Nanobody design against a Methylobacteriaceae DUF6894 domain-containing protein

A surface that mixes hydrocarbon with charges of both signs poses a chemical problem: a binder must cover the nonpolar parts without leaving charged groups cut off from both water and a partner. The site studied here, on a DUF6894 domain-containing protein from Methylobacteriaceae, is such a surface, formed mainly by helices and loops. The binder is a nanobody (VHH) of 113 residues. Each effect described comes from a computed assessment of a predicted interface, so neither structures nor outcomes are measured.

Target sequence, possibly one domain of the protein: MPRYYFDIDDSISIHDEQGQDFSDSAAAQAEAFRRAAVYGGDPANLEKSGVIVVTVRDGPDSVVVRVRLICQVDDRKPGAGANSGVQGSMPHVA

Starting nanobody: DVQLQASGGGSVQAGGSLRLSCVASQNISSFDSVGWYRQVPGSQRERVALIIFGGRAYAGSVEGRFTISRDNAKNSIYLQMNNLKPEDSAVYYCRALGRREYWGQGTQVTVSS

Backbone model:
């Protein structure tokens, strides 16, 4: 099976030197989504607003795909969100 | 429930070295992330070093001086600290992240000039 490498970038850069074997690039892309979600779901890693990029490589300089997880906090209507299209106390942040 | 026991702290002069150890009560290979954090009284706890999946990362202030490692057979996480500076003085905490977040009790590192 081909070996893929998963670099994670936000305020720090995490270079994957170990890699992991997958049947094809589609399987590697699915893993990239999973790693982005695990990283972004950790409160110790999250910035208030930011982009987490997982870069999938199949060689030292060979990028296959990039997965971007965007965190955006919208707090323009605190306490008044019950009457808008976006609830002010809703945990949904994209 | 996972318990983490940190050790290896102590007093050292600037330019010296220390190796921190953190022993987990359960298998650490199942954790998505393991790392070391530090805190000075009156400040927020800051990330020092991280292992996540197959990668390692360091705070800029320790890059090239500190090395994080993991020994799954011993359920242990290490932080090798070289060329220590007075600004490295802090309580160092190990952390493991799986389904829940687990912290060690901390170990004091004191670097005198």
């Amino acid at each position: 099976m081909p070996r893929y490498y998963f670099d994670i970038d936000d305020s720090i850069s995490i270079h994957d030197e170990q890699g992991q074997d997958f049947s094809d690039s589609a399987a590697a892309q699915a893993e990239a989504f999973r790693r982005a979600a695990v990283y972004g779901g950790d409160p110790a890693n999250l910035e208030k607003s930011g982009v987490i990029v997982v870069t999938v490589r199949d060689g030292p300089d060979s990028v296959v795909v990039r997965v971007r997880l965007i965190c955006q906090v919208d707090d323009r209507k605190p306490g008044a969100g019950a009457n808008s299209g976006v609830q002010g106390s809703m945990p949904h942040v994209a | 429930d996972v318990q983490l026991q940190a050790s290896g702290g102590g007093s050292v002069q600037a330019g010296g070295s220390l190796r921190l150890s953190c022993v987990a009560s359960q298998n650490i290979s199942s954790f998505d992330s393991v790392g070391w954090y530090r805190q000075v009284p009156g400040s927020q706890r800051e990330r020092v070093a991280l292992i996540i999946f197959g990668g390692r990362a360091y705070a800029g202030s320790v890059e090239g001086r500190f090395t994080i490692s993991r020994d799954n057979a011993k359920n242990s996480i290490y932080l090798q600290m070289n060329n220590l500076k007075p600004e490295d003085s802090a309580v160092y905490y190990c952390r493991a992240l799986g389904r829940r977040e687990y912290w060690g009790q901390g170990t004091q590192v004191t670097v005198s000039s």

Numbering is sequential along each chain and follows no antibody scheme. Replacements are always in the binder, and each candidate is made from and compared with the template, the best design up to that point.

In the starting model, CDR2 residues Ile52, Phe53 and Ala57 together cover target Ile8, Ile12, Ile14, Arg35, Val38 and Tyr39. Asp32 of CDR1 rests on target Val38. In CDR3, Arg95 forms a salt bridge with target Asp42, which also has binder Leu97 and Glu101 nearby. Framework Tyr37 lies against target Ala44, and framework Arg47 meets target Ile12 and Asn45.

With p.Gly54Asn in CDR2, predicted affinity is essentially unchanged. Glycine only grazes the target loop from His15 to Gln18 and the helical Arg35, whereas asparagine settles against Gln18. A neutral amide appears acceptable on this polar edge, but the added contact brings no clear gain, and the template stays as it is.

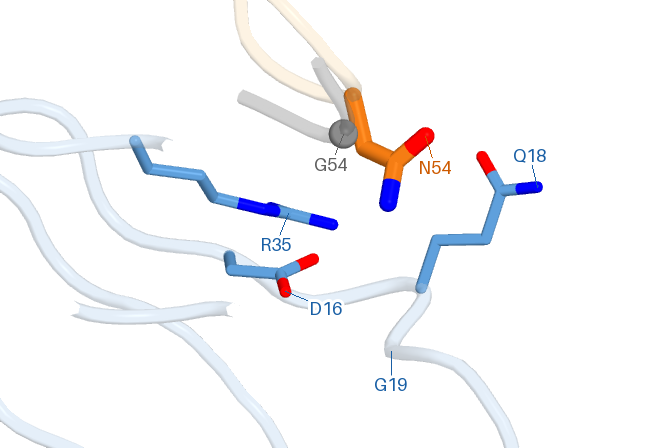
The p.Gly54Asn site with target Asp16, Gln18, Gly19 and Arg35, showing the old side chain in gray, the new one in orange and target residues in blue. Each close-up shows one of several predicted models, with close polar atoms joined by dashes; the text counts only contacts that most of the models share.

The candidate combining p.Gly54Ala with p.Leu97Glu in CDR3 scores far below the template. No reliable pose emerges, so the new contacts are unknown. Leu97 lies against target Asp42, and a glutamate there could bring two negative charges together. That is a plausible cause, although the methyl group added at position 54 cannot be cleared.

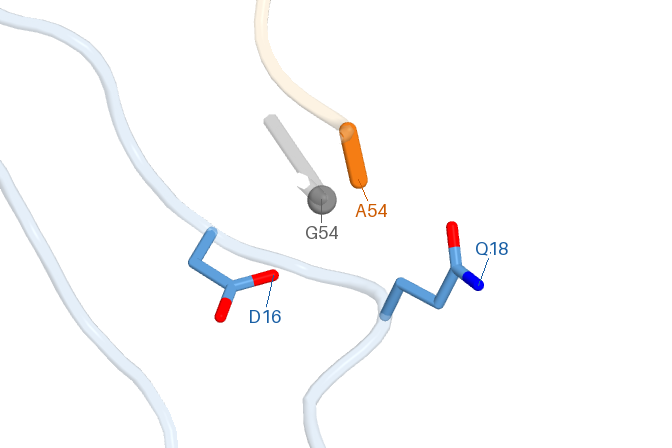
The p.Gly54Ala site beside target Asp16 and Gln18.

Pairing p.Asp32Glu in CDR1 with p.Gly54Asn gives a better predicted binder. Asp32 rests on target Val38, while glutamate, longer by one methylene, forms a salt bridge with Arg34 on the same helix. Asn54 again lies against target Gln18. Since the asparagine alone makes little difference, the gain probably comes from the acid reaching a positive partner. Both replacements enter the template.

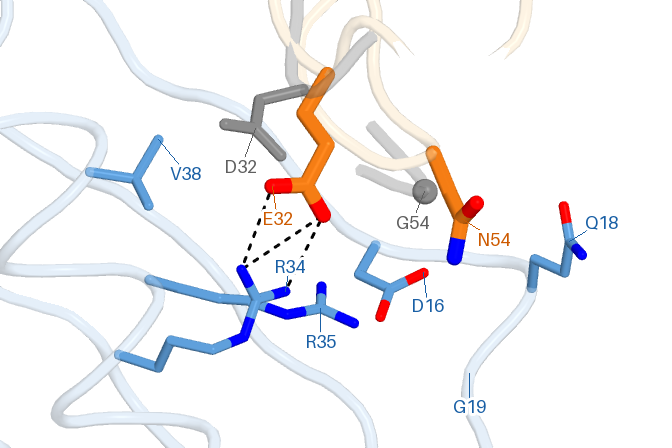
The p.Gly54Asn and p.Asp32Glu sites with target Asp16, Gln18, Gly19, Arg34, Arg35 and Val38.

Predicted affinity falls with p.Glu32Tyr and p.Ile52Asp together. The binder adopts a different pose, in which Tyr32 lies against target Ile8, Ile12, Ile14 and Tyr39 and hydrogen bonds to Asp10, in place of the bridge to Arg34. Asp52 makes no lasting contact, whereas isoleucine covers target Ile14 and Tyr39. A carboxylate is costly to bury on such a nonpolar patch, and the new tyrosine contacts apparently do not repay the combined losses.

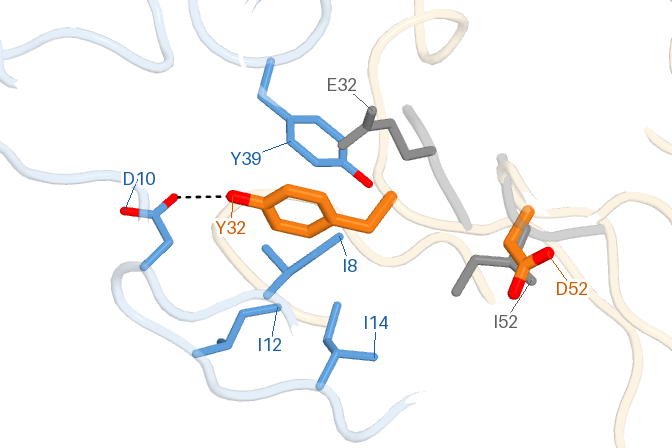
The p.Glu32Tyr and p.Ile52Asp sites with target Ile8, Asp10, Ile12, Ile14 and Tyr39, the old binder being laid onto the candidate's pose.

A candidate carrying p.Glu32Arg and p.Ile52Arg is a much poorer predicted binder. Its position on the target is too uncertain to read contacts from. In the template's arrangement, Arg32 would face the like charge of target Arg34, and Arg52 would bring a long, charged side chain to Ile14 and Tyr39. Either could be damaging.

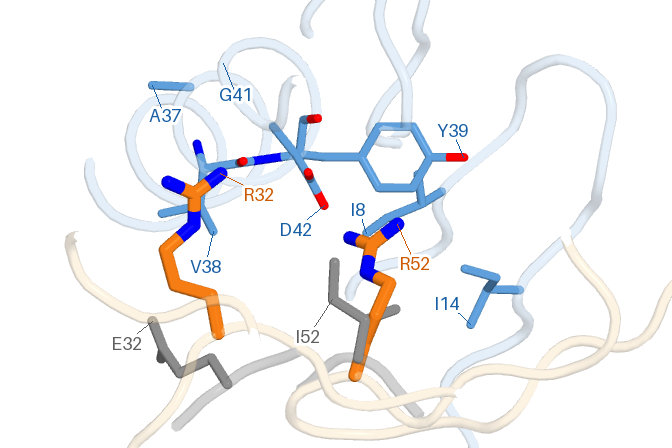
The p.Glu32Arg and p.Ile52Arg sites laid onto the template's pose, with target Ile8, Ile14, Val38, Tyr39 and Asp42.

Together, p.Asn54Asp and p.Leu97Arg are expected to reduce affinity. Arg97 keeps the contact with target Asp42, adds a salt bridge to it and hydrogen bonds to the backbone of Gly41. Binder Arg47 also gains a salt bridge with target Asp10. Asp54, however, only brushes target Gln18. The new charge pairs might suggest an improvement, but such pairs must repay the cost of shedding water, and this candidate does not show which replacement causes the decline.

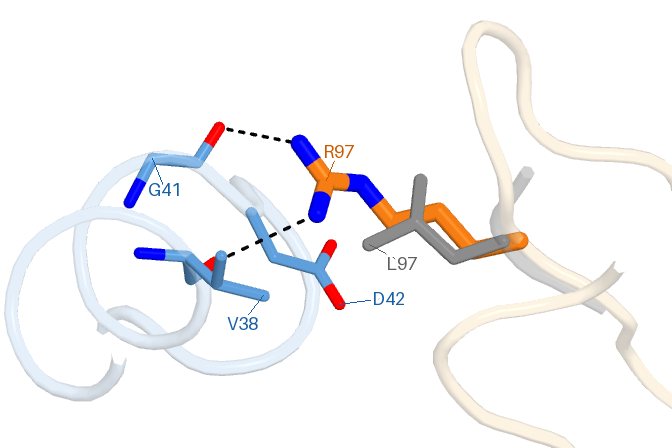
The p.Leu97Arg site with target Val38, Gly41 and Asp42.

The combination of p.Glu32Trp and p.Arg95Leu scores far below the template. The model finds no dependable placement for it. Glu32 pairs with target Arg34, and Arg95 pairs with target Asp42 while lying against Ala44, so both charges give way to hydrophobic groups that cannot form salt bridges. The double loss is a likely explanation, though the share of each is unknown.

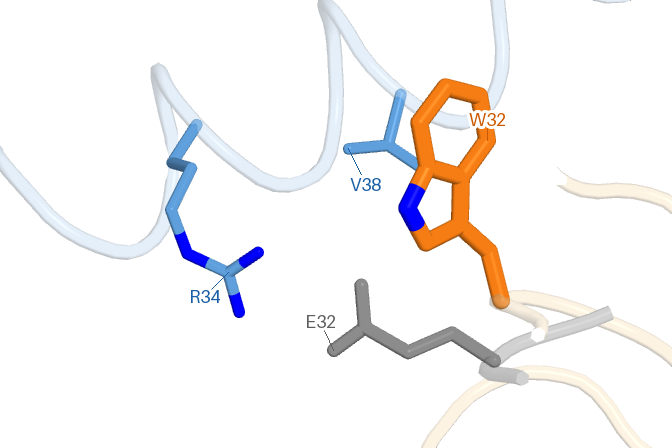
The p.Glu32Trp site with target Arg34 and Val38.

On its own, p.Leu97Met is expected to enhance affinity. Leucine sits against target Asp42, while methionine makes only light contact with Asp42 and Pro43, so the contacts do not explain the gain. An unbranched, flexible side chain may simply be easier to accommodate here. Met97 joins the template.

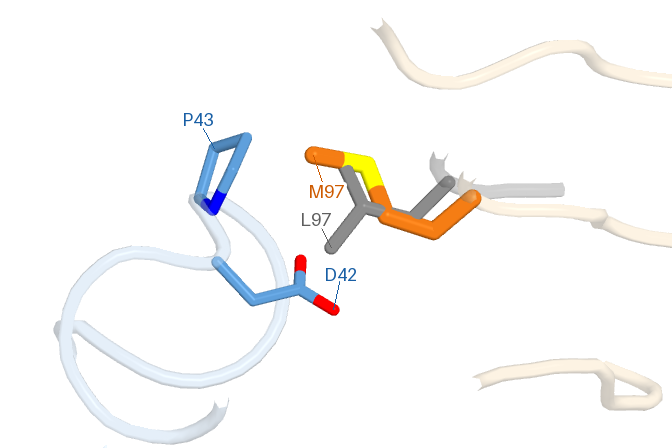
The p.Leu97Met site with target Asp42 and Pro43.

Predicted affinity falls sharply with p.Glu32Arg and the CDR2 replacement p.Arg56Ile. Arg32 lies on target Val38, and the bridge to Arg34 is gone. Position 56 stays peripheral, with arginine skimming target Ser13 and Ile14 and isoleucine skimming only Ile14. Charge reversal near Arg34 is the more obvious suspect, although the two replacements are not separated.

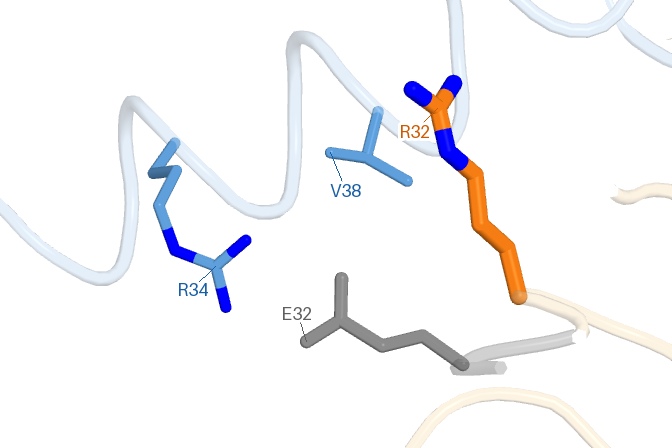
The p.Glu32Arg site with target Arg34 and Val38.

The single CDR2 replacement p.Ala57Val makes a poorer predicted binder. Valine meets the same target residues as alanine, Ile12 and Ile14, while binder Arg47 loses its contact with Ile12. The surface is hydrophobic, but the branched side chain may take up more room than is available.

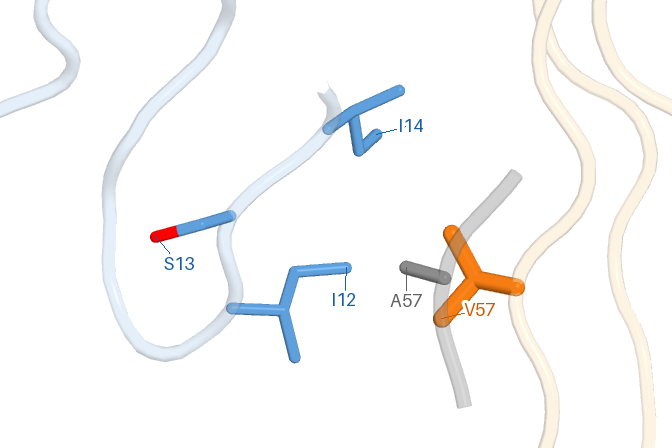
The p.Ala57Val site with target Ile12, Ser13 and Ile14.

With p.Gly55Tyr in CDR2, the candidate scores below the template. Glycine is only just in reach of target Ile14 and His15, whereas the ring lies against Ile8, Ile14 and Asp16, and the pose shifts. Binder Glu32 gains contact with target Val38 and binder Asn54 hydrogen bonds to target Arg35, but binder Ala57 leaves target Ile12. The ring seems to find room by moving the binder into a less favorable fit.

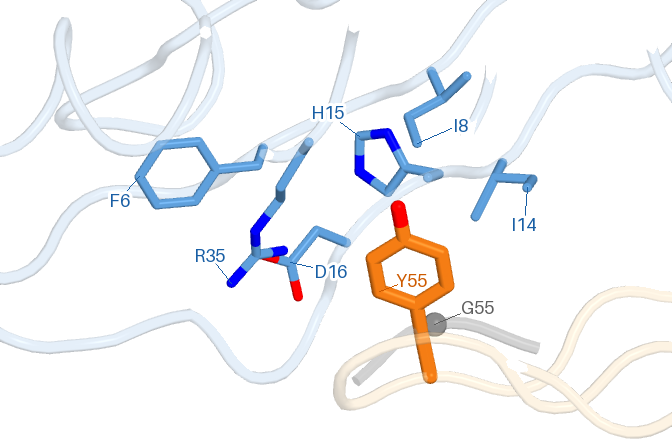
The p.Gly55Tyr site with target Phe6, Ile8, Ile14, His15, Asp16 and Arg35.

Taken alone, p.Asn54Asp lowers predicted affinity. Both side chains rest on target Gln18 and are nearly the same shape, which points to charge, perhaps because that loop also carries Asp16 and Glu17. This replacement could therefore account for the earlier decline alongside p.Leu97Arg, leaving the effect of that arginine unresolved.

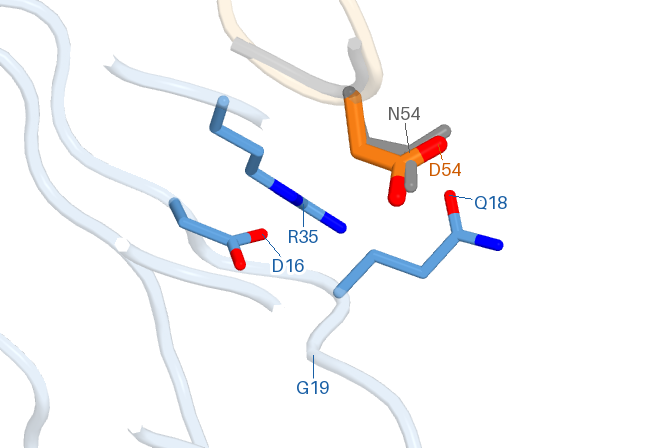
The p.Asn54Asp site with target Asp16, Gln18, Gly19 and Arg35.

The pair p.Asn54Ala and p.Arg95Leu is expected to reduce affinity greatly. No trustworthy pose remains. Alanine lacks the amide that meets target Gln18, and leucine cannot pair with target Asp42. Because glycine does about as well as asparagine at position 54, losing the Arg95 salt bridge looks the likelier cause. Still, Ala54 also appears in an earlier candidate that scores far lower, so it remains under suspicion.

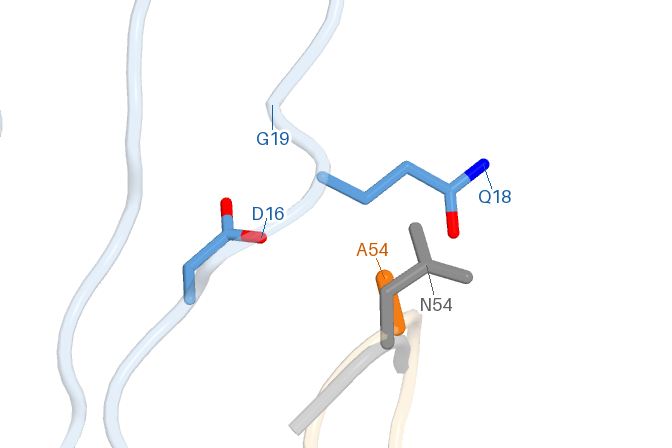
The p.Asn54Ala site with target Asp16, Gln18 and Gly19.

A candidate with only p.Glu32Gln scores below the template. Glutamine keeps the length of glutamate without its charge, and it rests on target Val38 instead of bridging to Arg34. Read with the starting aspartate, which has the charge but is shorter, this suggests that position 32 needs both reach and a negative charge.

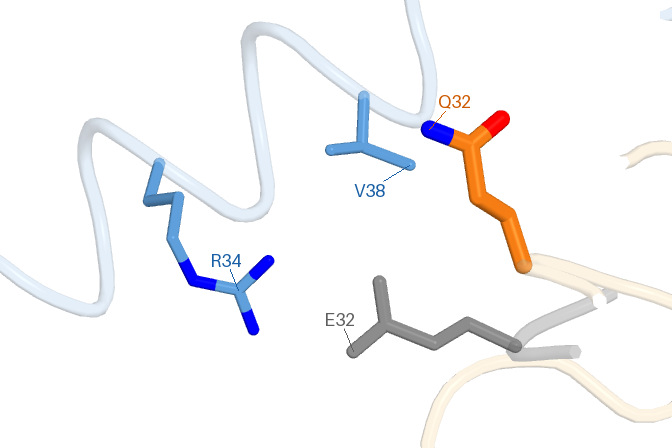
The p.Glu32Gln site with target Arg34 and Val38.

Combining p.Phe53Trp with p.Met97Ile produces a far poorer predicted binder. Tryptophan meets target Ile8, Arg35 and Val38, just as phenylalanine does. Isoleucine grazes target Asp42 and loses the light touch on Pro43. Such small contact changes do not account for so large a drop. The bigger ring may crowd its site, or branching next to the backbone may not suit position 97.

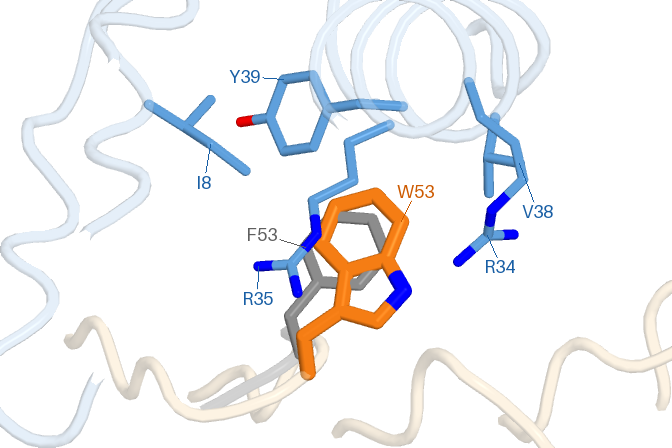
The p.Phe53Trp site with target Ile8, Arg34, Arg35, Val38 and Tyr39.

With p.Ala57Leu, predicted affinity falls steeply. Leucine still lies against target Ile12 and Ile14, and binder Arg47 again loses Ile12. The decline deepens from valine to leucine, which supports the inference that space at position 57 is tight.

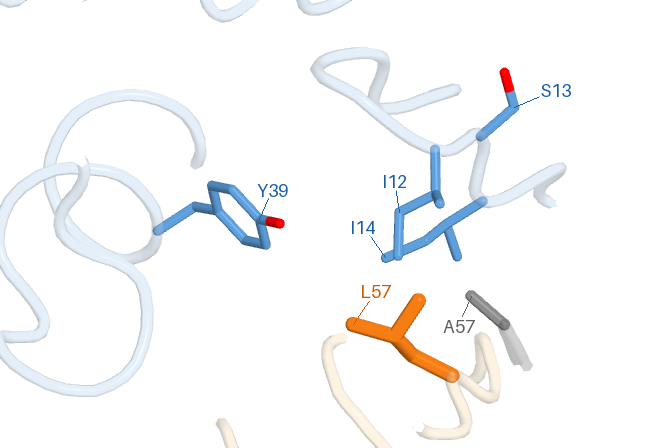
The p.Ala57Leu site with target Ile12, Ser13, Ile14 and Tyr39.

Predicted affinity rises with p.Phe31Ile in CDR1 and p.Gly55Ser together. Neither side chain at position 31 makes lasting contact with the target. Ser55 keeps the light contacts with target Ile14 and His15 and extends them to Asp16, while binder Arg47 and Ala57 both leave target Ile12. The contacts offer no clear explanation, and either replacement might act through loop shape. Losing Ile12 is evidently tolerable, so that loss alone is unlikely to explain the results at position 57. Both replacements pass into the template.

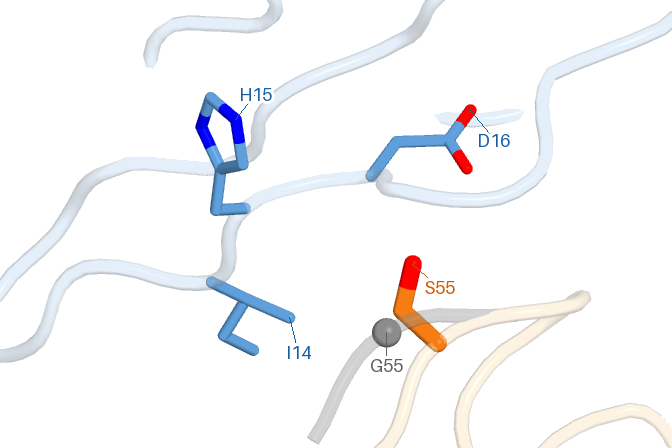
The p.Gly55Ser site with target Ile14, His15 and Asp16.

The candidate with p.Ser33Asp in CDR1 and p.Leu50Met in CDR2 scores about level with the template. Serine is in marginal contact with target Asp42, and aspartate puts a like charge close to it. Methionine lies against target Ile14, which leucine hardly reaches. Repulsion and better nonpolar contact may cancel, or both may be minor. Neither replacement is kept.

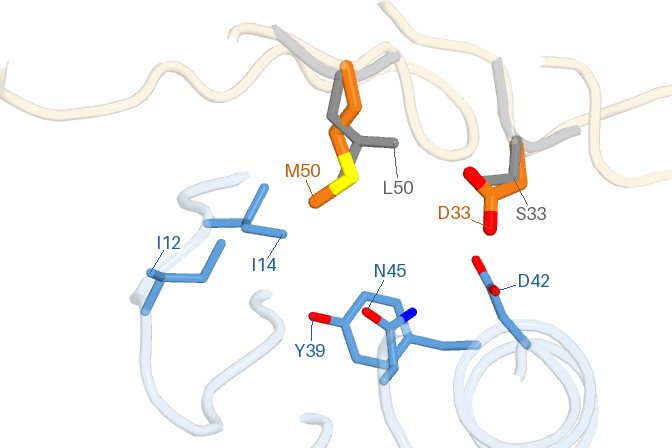
The p.Leu50Met and p.Ser33Asp sites with target Ile12, Ile14, Tyr39, Asp42 and Asn45.

The best design overall carries p.Phe31Ile, p.Asp32Glu, p.Gly54Asn, p.Gly55Ser and p.Leu97Met. It is a far better predicted binder than the starting nanobody, and its interface is modelled with confidence. In this model Met97 sits firmly against target Asp42 and Pro43, and binder Arg47 lies near the like charge of target Lys48.

Final nanobody: DVQLQASGGGSVQAGGSLRLSCVASQNISSIESVGWYRQVPGSQRERVALIIFNSRAYAGSVEGRFTISRDNAKNSIYLQMNNLKPEDSAVYYCRAMGRREYWGQGTQVTVSS

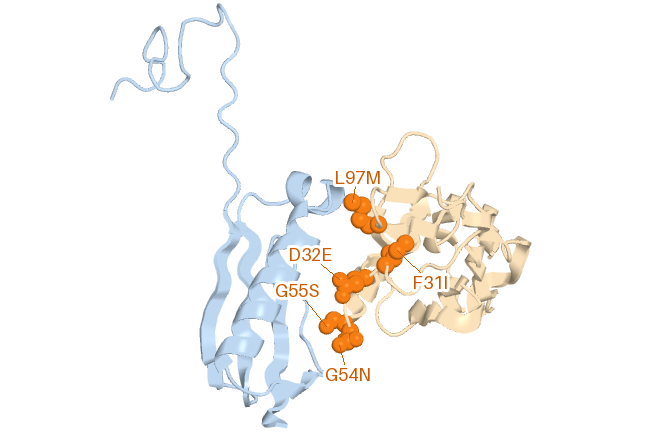
The whole final complex, with the target in pale blue, the binder in pale orange and the side chains that differ from the start as orange spheres.

For this target, the predictions favor a closely fitted hydrophobic center with a salt bridge on either side. Binder Ile52 covers target Ile14 and Tyr39, Phe53 covers target Ile8, Arg35 and Val38, and position 57 does best as a small alanine against target Ile14. Position 32 calls for an acid long enough to reach target Arg34, and Arg95 supplies the partner for target Asp42. At the edges, the predictions favor a flexible methionine at 97, neutral asparagine or glycine at 54, and a small residue at 55, where serine does well in company with Ile31.

The predictions disfavor removing the charge at 32, an acid at 54, tyrosine at 55 and extra bulk at 57. Charge at 52, tryptophan at 53, leucine at 95 and glutamate or isoleucine at 97 also look worth avoiding, although each is seen only alongside another replacement. Added contacts alone are a poor guide on this surface, where the size and charge of each side chain appear to matter more.